RusA is an endonuclease that resolves Holliday junctions, the four-way DNA crossovers formed during recombination. The site considered here lies mostly along a helix that mixes hydrophobic, polar and charged side chains, and the binder is a nanobody.

Target sequence: MELKFTVHGEPKGKGRPRFNTKTGHAITPKDTVIYENLVRMEYLNQCGETKFPDDAMLDMRIKAYYTIPPSRPKKKKELMRAGIIRPTKKPDMDNCIKIIADALNKIAYHDDTQIVDCQVRKFYSDDPRVEVRILDIKSPVNK

Starting nanobody: QVQLVESGGGLVQPGRSLRLSCAASGYDTSDDVVAWYRQAPGKQRELVASIVGTEYTNYADSVKGRFTISRDNGKNTVYLQMNSLKPEDTAVYYCNVLFKDYWGQGTQVTVSS

A model of the two together, with the target as the first chain:
């Protein structure tokens, strides 16, 4: 089984929780909460309520498309569109993985511990977005 | 206690407009996905539109270009502007905080010539 969806908008990464020293509770940054909810909304709209089995081994593949800075020379922008110049800026790839994987817990799968393979690639685009693919890996042992 | 209250439904002729409101109390919805669903008699409830933040929206294909979802976080209220209404839009409209069990009681929209 393979699922695909696109999160429209600039890629975001998982922000670090802050602690409220008076209550001892962790506080997730507001931008992280909004983006996680955007991921969930996009999944529902494009994949419905489809969920992988709780025992599935999953391969998650992410392509993050960052905004081409408008101030760049035309020739450099063309190289960015062609995928020759690629982003070396935040969010970092591990934070991109974390925010997508956390958002989909109990929605696309039971727990992101099921993700055994992961690929993230960062590109520039005129259409900033995050493309997500999730594949069920068939075990040769169960044949 | 969390309450969602829909309002703005009614009987209108085809081609007319209505604006639905979903007012929330007891829970700040500003960071959540708020969705409008509709259910016609004898049919399954279907997702019509959803919003997260103030600018991230999605629409069912049947309502794209005619309906607009928006929100005013200062009033903790989400709106559905329904233009160019068709008889097929006749349903009870519900708002919901998506992935949470917070539902309104619904508001009837009837589009009849």
């Amino acid at each position: 089984m393979e699922l695909k969806f696109t999160v429209h908008g600039e890629p975001k990464g998982k922000g670090r929780p802050r602690f409220n020293t008076k209550t001892g509770h962790a506080i997730t940054p507001k931008d992280t909460v909004i983006y996680e909810n955007l991921v969930r909304m996009e999944y529902l709209n494009q994949c419905g309520e489809t969920k992988f089995p709780d025992d599935a081994m999953l391969d998650m593949r992410i392509k993050a498309y960052y905004t081409i800075p408008p101030s760049r020379p035309k020739k450099k922008k063309e190289l960015m569109r062609a995928g020759i110049i690629r982003p070396t800026k935040k969010p970092d790839m591990d934070n991109c993985i974390k925010i997508i994987a956390d958002a989909l817990n109990k929605i696309a799968y039971h727990d992101d511990t099921q993700i055994v393979d992961c690929q993230v690639r960062k590109f520039y685009s005129d259409d900033p977005r995050v493309e997500v693919r999730i594949l069920d890996i068939k075990s040769p042992v169960n044949k | 206690q969390v309450q969602l209250v829909e309002s703005g439904g009614g009987l209108v002729q085809p081609g007319r407009s209505l604006r639905l409101s979903c007012a929330a109390s007891g829970y700040d919805t500003s960071d959540d996905v708020v969705a409008w669903y509709r259910q016609a008699p004898g049919k399954q409830r279907e997702l019509v539109a959803s919003i997260v933040g103030t600018e991230y929206t999605n629409y069912a294909d049947s309502v794209k270009g005619r309906f607009t979802i928006s929100r005013d976080n200062g009033k903790n209220t989400v709106y559905l502007q329904m233009n160019s209404l068709k008889p097929e839009d006749t349903a009870v409209y519900y708002c919901n905080v998506l992935f949470k069990d917070y539902w309104g009681q619904g508001t009837q929209v009837t589009v009849s010539s």

Residues are numbered sequentially along each chain, not by an antibody scheme. All structures and binding changes are computed predictions, not measurements.

## Variant 1: Ser50His/Thr57Met/Phe99Leu

Two replacements fall in the binder's CDR2 loop, and one, at 99, in CDR3. The starting design has no reliable placement on RusA, so the old contacts are unknown.

The variant shows poorer predicted binding than the start. Its placement is also uncertain, leaving no contacts to explain the loss.

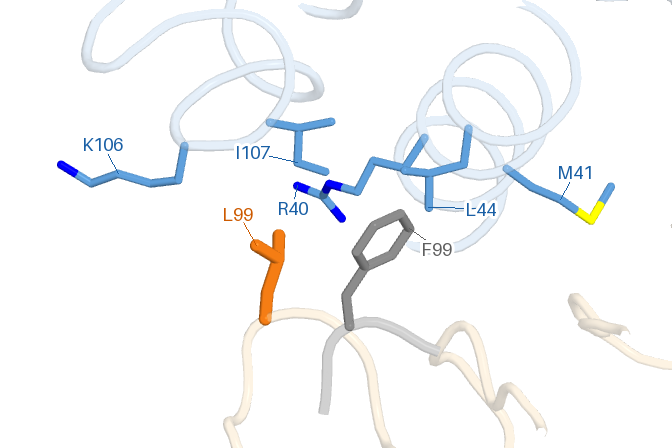
Phe99Leu near target Arg40, Leu44 and Ile107, with the old side chain gray, the new one orange and target residues blue. The close-ups each come from a single predicted structure, whose polar contacts are dashed; the discussion ignores those that don't recur across predictions.

## Variant 2: Val33Asp/Ser50Tyr/Thr57Ser

Again from the start, CDR1 takes an acid at 33, while CDR2 takes a ring at 50 and a smaller side chain at 57.

Binding is expected to decrease. The nanobody still finds no convincing pose, and the starting design stays.

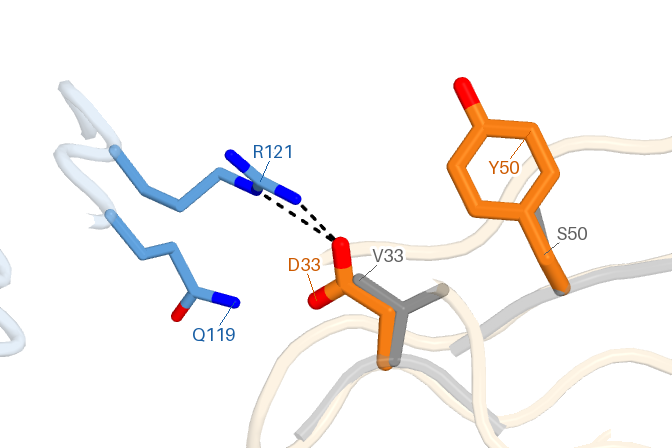
Val33Asp and Ser50Tyr with target Gln119 and Arg121, the old binder laid onto the new pose.

## Variant 3: Asn58Arg

In CDR2, a short neutral amide with no known partner becomes a long, positively charged side chain.

Engagement with the target will likely be greatly enhanced. The binder now has a credible pose, with Arg58 lying against target Met41 and Asn45 and forming a salt bridge with Glu42. Arginine's reach and charge probably anchor it on the helix. This becomes the best design so far.

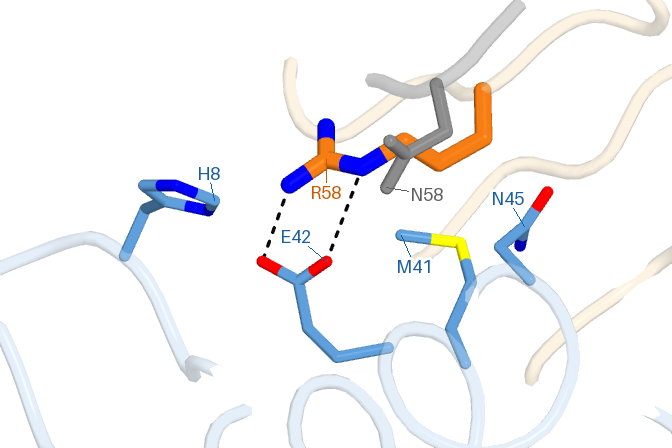
Asn58Arg with target Met41, Glu42 and Asn45.

## Variant 4: Ser30His/Ser50Pro/Arg58Leu

Binder Ser30, in CDR1, grazes target Lys30, Ser50 rests on target Met41, and Arg58 holds the salt bridge.

The variant shows much poorer predicted binding and loses its defined pose. Leucine cannot pair with target Glu42, and proline may distort the backbone, but these effects cannot be separated.

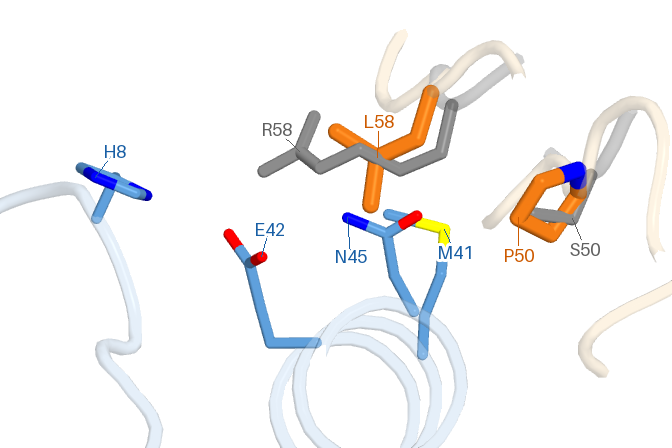
Arg58Leu and Ser50Pro with target Met41, Glu42 and Asn45.

## Variant 5: Asp31Lys

This reverses a charge in CDR1. Asp31 touches target Ile34, forms a salt bridge with Lys30, and hydrogen bonds through its backbone to Asn37.

Binding is expected to increase over the best design so far. Lys31 gives up the salt bridge but keeps the backbone bond and lies against target Lys30, Val33 and Ile34. Its long carbon chain may cover this hydrophobic patch better than aspartate can. Lys31 is carried forward.

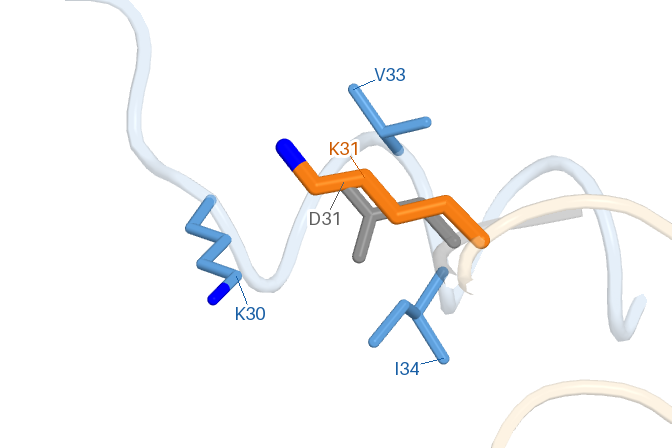
Asp31Lys with target Lys30, Val33 and Ile34.

## Variant 6: Val34Ile/Leu98Val/Phe99Tyr

Binder Val34, in CDR1, has no lasting target contact. In CDR3, Leu98 meets target Leu44, and Phe99 sits against Arg40 and Ile107.

With these replacements, engagement will likely be enhanced. Ile34 stays off the interface and both CDR3 residues keep their partners, while Tyr99 adds a hydrogen bond to the backbone of target Arg40. That bond plausibly helps, though no replacement is tested alone. All three are kept.

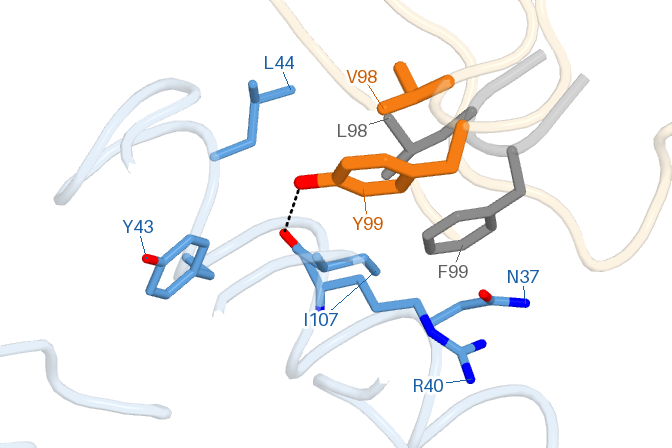
Phe99Tyr and Leu98Val with target Arg40, Leu44 and Ile107.

## Variant 7: Ile51Thr/Arg58Thr/Tyr99Thr

Threonine replaces CDR2's Ile51, which only brushes target Met41, along with the binder's partners for Glu42 and the Arg40 backbone.

The variant shows poorer predicted binding. Thr58 keeps its packing without the salt bridge, and Thr99 loses both the hydrogen bond and target Ile107, probably because threonine is too short. Elsewhere, binder Ser50 loses a hydrogen bond to target Asn45, while binder Arg45 gains a salt bridge to Glu49.

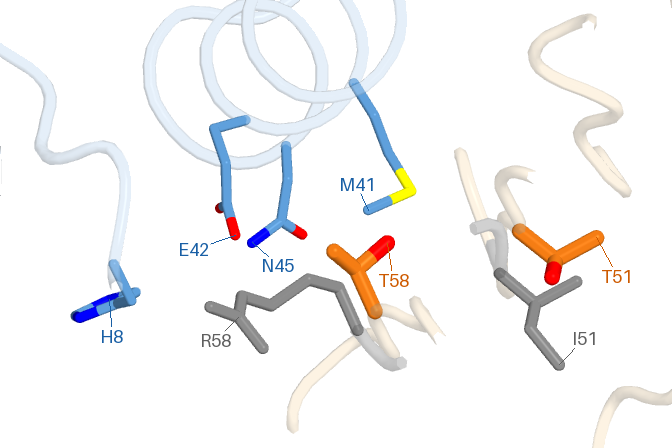
Arg58Thr and Ile51Thr with target Met41, Glu42 and Asn45.

## Variant 8: Tyr99Leu

Only Tyr99 changes here, the residue that leans on target Arg40 and Ile107 and bonds to the Arg40 backbone.

Binding is expected to decrease. Leucine touches both residues but cannot make the hydrogen bond, suggesting that hydrophobic contact alone does not match tyrosine. The binder again trades its Ser50 hydrogen bond for the salt bridge to target Glu49.

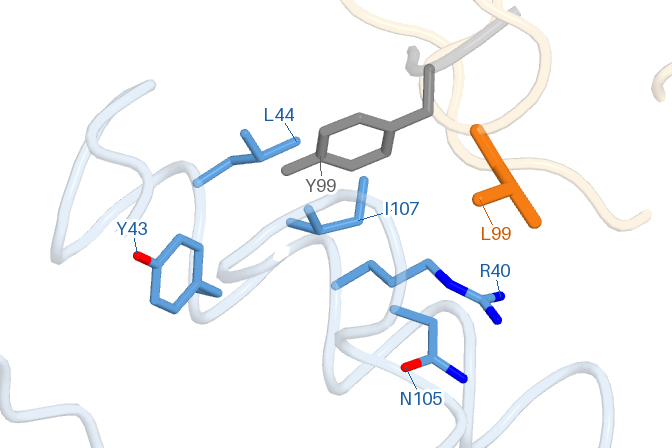
Tyr99Leu with target Arg40, Tyr43 and Ile107.

## Variant 9: Lys31Glu/Val98Leu/Tyr99Phe

Binder Lys31, now against target Val33 and Ile34, turns acidic. The CDR3 residues on target Leu44, Arg40 and Ile107 revert to their starting identities.

Engagement will likely be severely impaired. The packing partners are unchanged, and only the tyrosine's hydrogen bond disappears, so contacts alone hardly explain a drop this large. Lysine has now fared better than both acids at 31, although this variant does not isolate that effect.

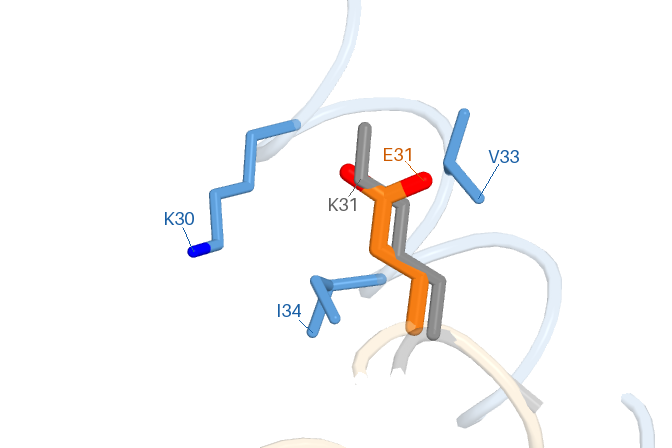
Lys31Glu with target Lys30, Val33 and Ile34.

## Variant 10: Ser50Lys

The binder's small Ser50 touches target Met41 and hydrogen bonds to Asn45.

The variant shows poorer predicted binding, even though lysine keeps both interactions and also reaches target Leu44. Confining a long, charged side chain beside hydrophobic residues may cost more than the extra contact returns.

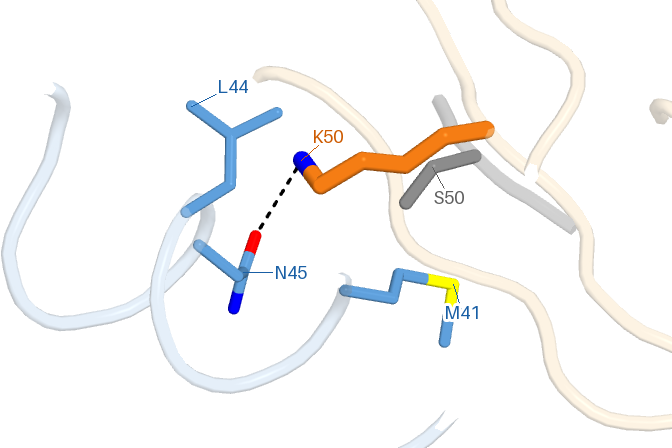
Ser50Lys with target Met41, Leu44 and Asn45.

## Variant 11: Val52Phe

Val52, in CDR2, nestles against target Asn37 and Met41.

Binding is expected to fall sharply. Phe52 additionally reaches target Ile34 and Leu38, binder Tyr56 meets Met41, and binder Tyr37 bonds to Glu49. However, binder Lys31 comes off its hydrophobic patch and Ser50 leaves target Met41. The bulky ring seems to shift the whole fit.

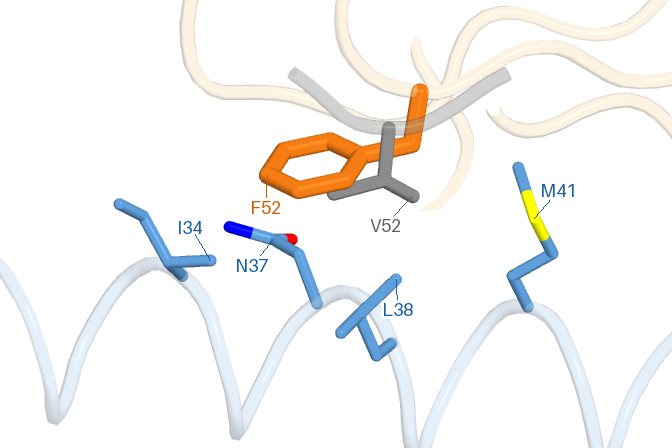
Val52Phe with target Ile34, Asn37, Leu38 and Met41.

## Variant 12: Ser30Gly

In the best design so far, Ser30 only skims target Ile34.

Engagement will likely be preserved. Glycine makes no persistent contact, suggesting that this side chain contributes little. Serine stays.

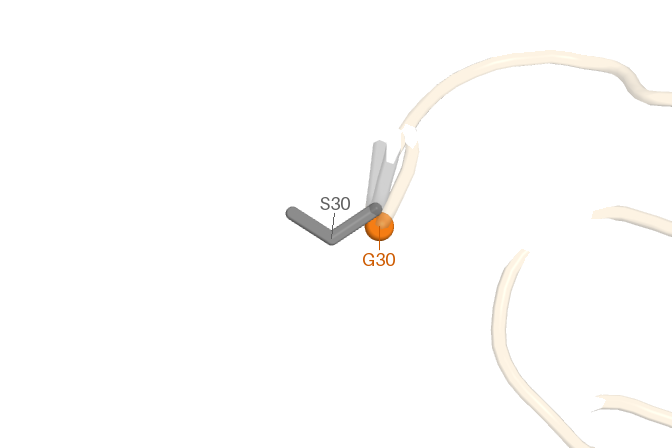
Ser30Gly, with no target residue close enough to be drawn.

## Variant 13: Tyr56Trp

Tyr56, in CDR2, rests on target Leu38.

The variant shows essentially unchanged predicted binding. Tryptophan keeps Leu38, adds target Ile27, Pro29 and Ile34, and hydrogen bonds to the Ile27 backbone. Why these additions bring no gain is unclear, and tyrosine is retained.

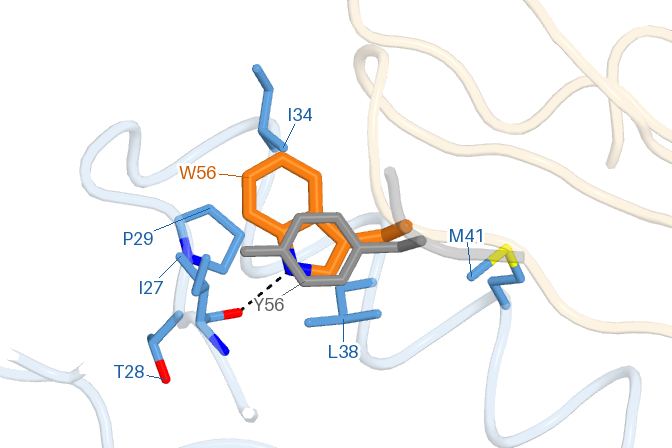
Tyr56Trp with target Ile27, Pro29, Ile34 and Leu38.

## Variant 14: Val33Tyr/Val52Tyr/Tyr99Trp

Binder Val33 and Val52 both touch target Asn37 and Met41, while Tyr99 meets Arg40 and Ile107. All three grow larger.

Binding is expected to decrease steeply, and no dependable pose remains. Crowding is a plausible cause, in line with Val52Phe, but no single replacement can be blamed.

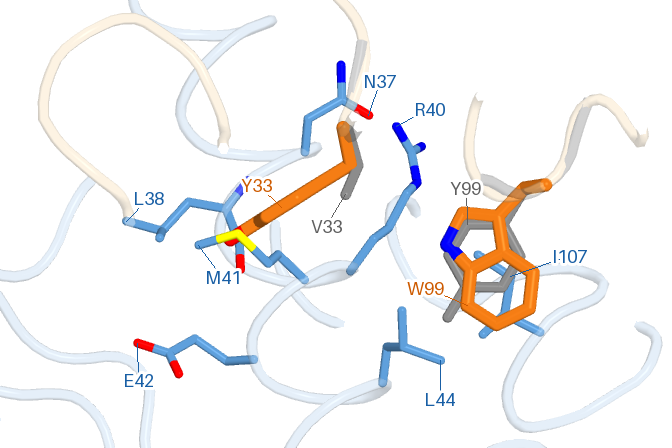
Tyr99Trp and Val33Tyr with target Asn37, Arg40 and Met41, the variant laid onto the earlier design's pose.

## Variant 15: Val33Lys/Val52Pro/Tyr99Ile

The same valines over target Asn37 and Met41 become lysine and proline, and isoleucine replaces the tyrosine beside target Arg40.

Engagement will likely be badly impaired, and the binder again cannot be placed reliably. A buried charge, a constrained loop and the missing hydroxyl could each contribute.

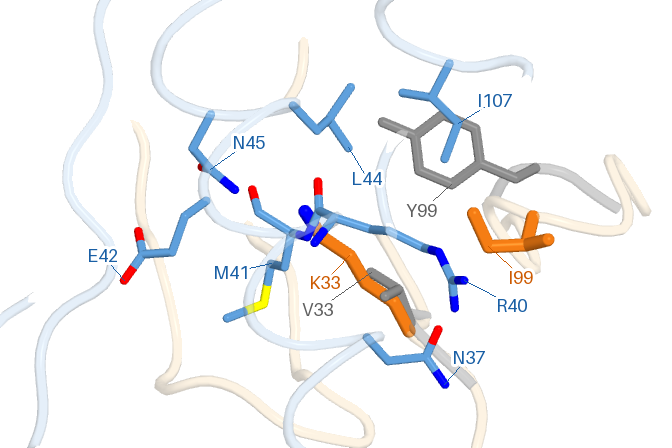
Tyr99Ile and Val33Lys with target Asn37, Arg40 and Met41, the variant laid onto the earlier design's pose.

## What RusA wants from a binder

The best design overall is variant 6, which carries Asp31Lys/Val34Ile/Asn58Arg/Leu98Val/Phe99Tyr. It is predicted to bind far better than the start, with moderate confidence in the modelled interface.

Final sequence: QVQLVESGGGLVQPGRSLRLSCAASGYDTSKDVIAWYRQAPGKQRELVASIVGTEYTRYADSVKGRFTISRDNGKNTVYLQMNSLKPEDTAVYYCNVVYKDYWGQGTQVTVSS

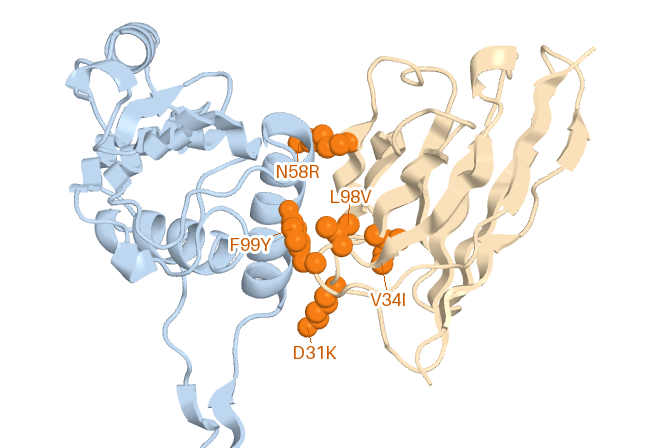
The final complex, with the target pale blue, the binder pale orange and side chains that differ from the start as orange spheres.

The predictions favor arginine at binder position 58 to pair with target Glu42, lysine at 31 to lie along target Val33 and Ile34, and tyrosine at 99 to touch Ile107 and bond to the Arg40 backbone. Between them, they favor compact binder residues around target Met41: valines at 33 and 52, and serine at 50, which also bonds to target Asn45. Binder Val98 and framework Leu47 cover target Leu44, while either tyrosine or tryptophan at 56 covers Leu38.

The predictions argue against bulk at 52, lysine at 50, acids at 31, and replacements that give up the polar bonds at 58 or 99. On this helix, they reward a close fit more than additional contacts.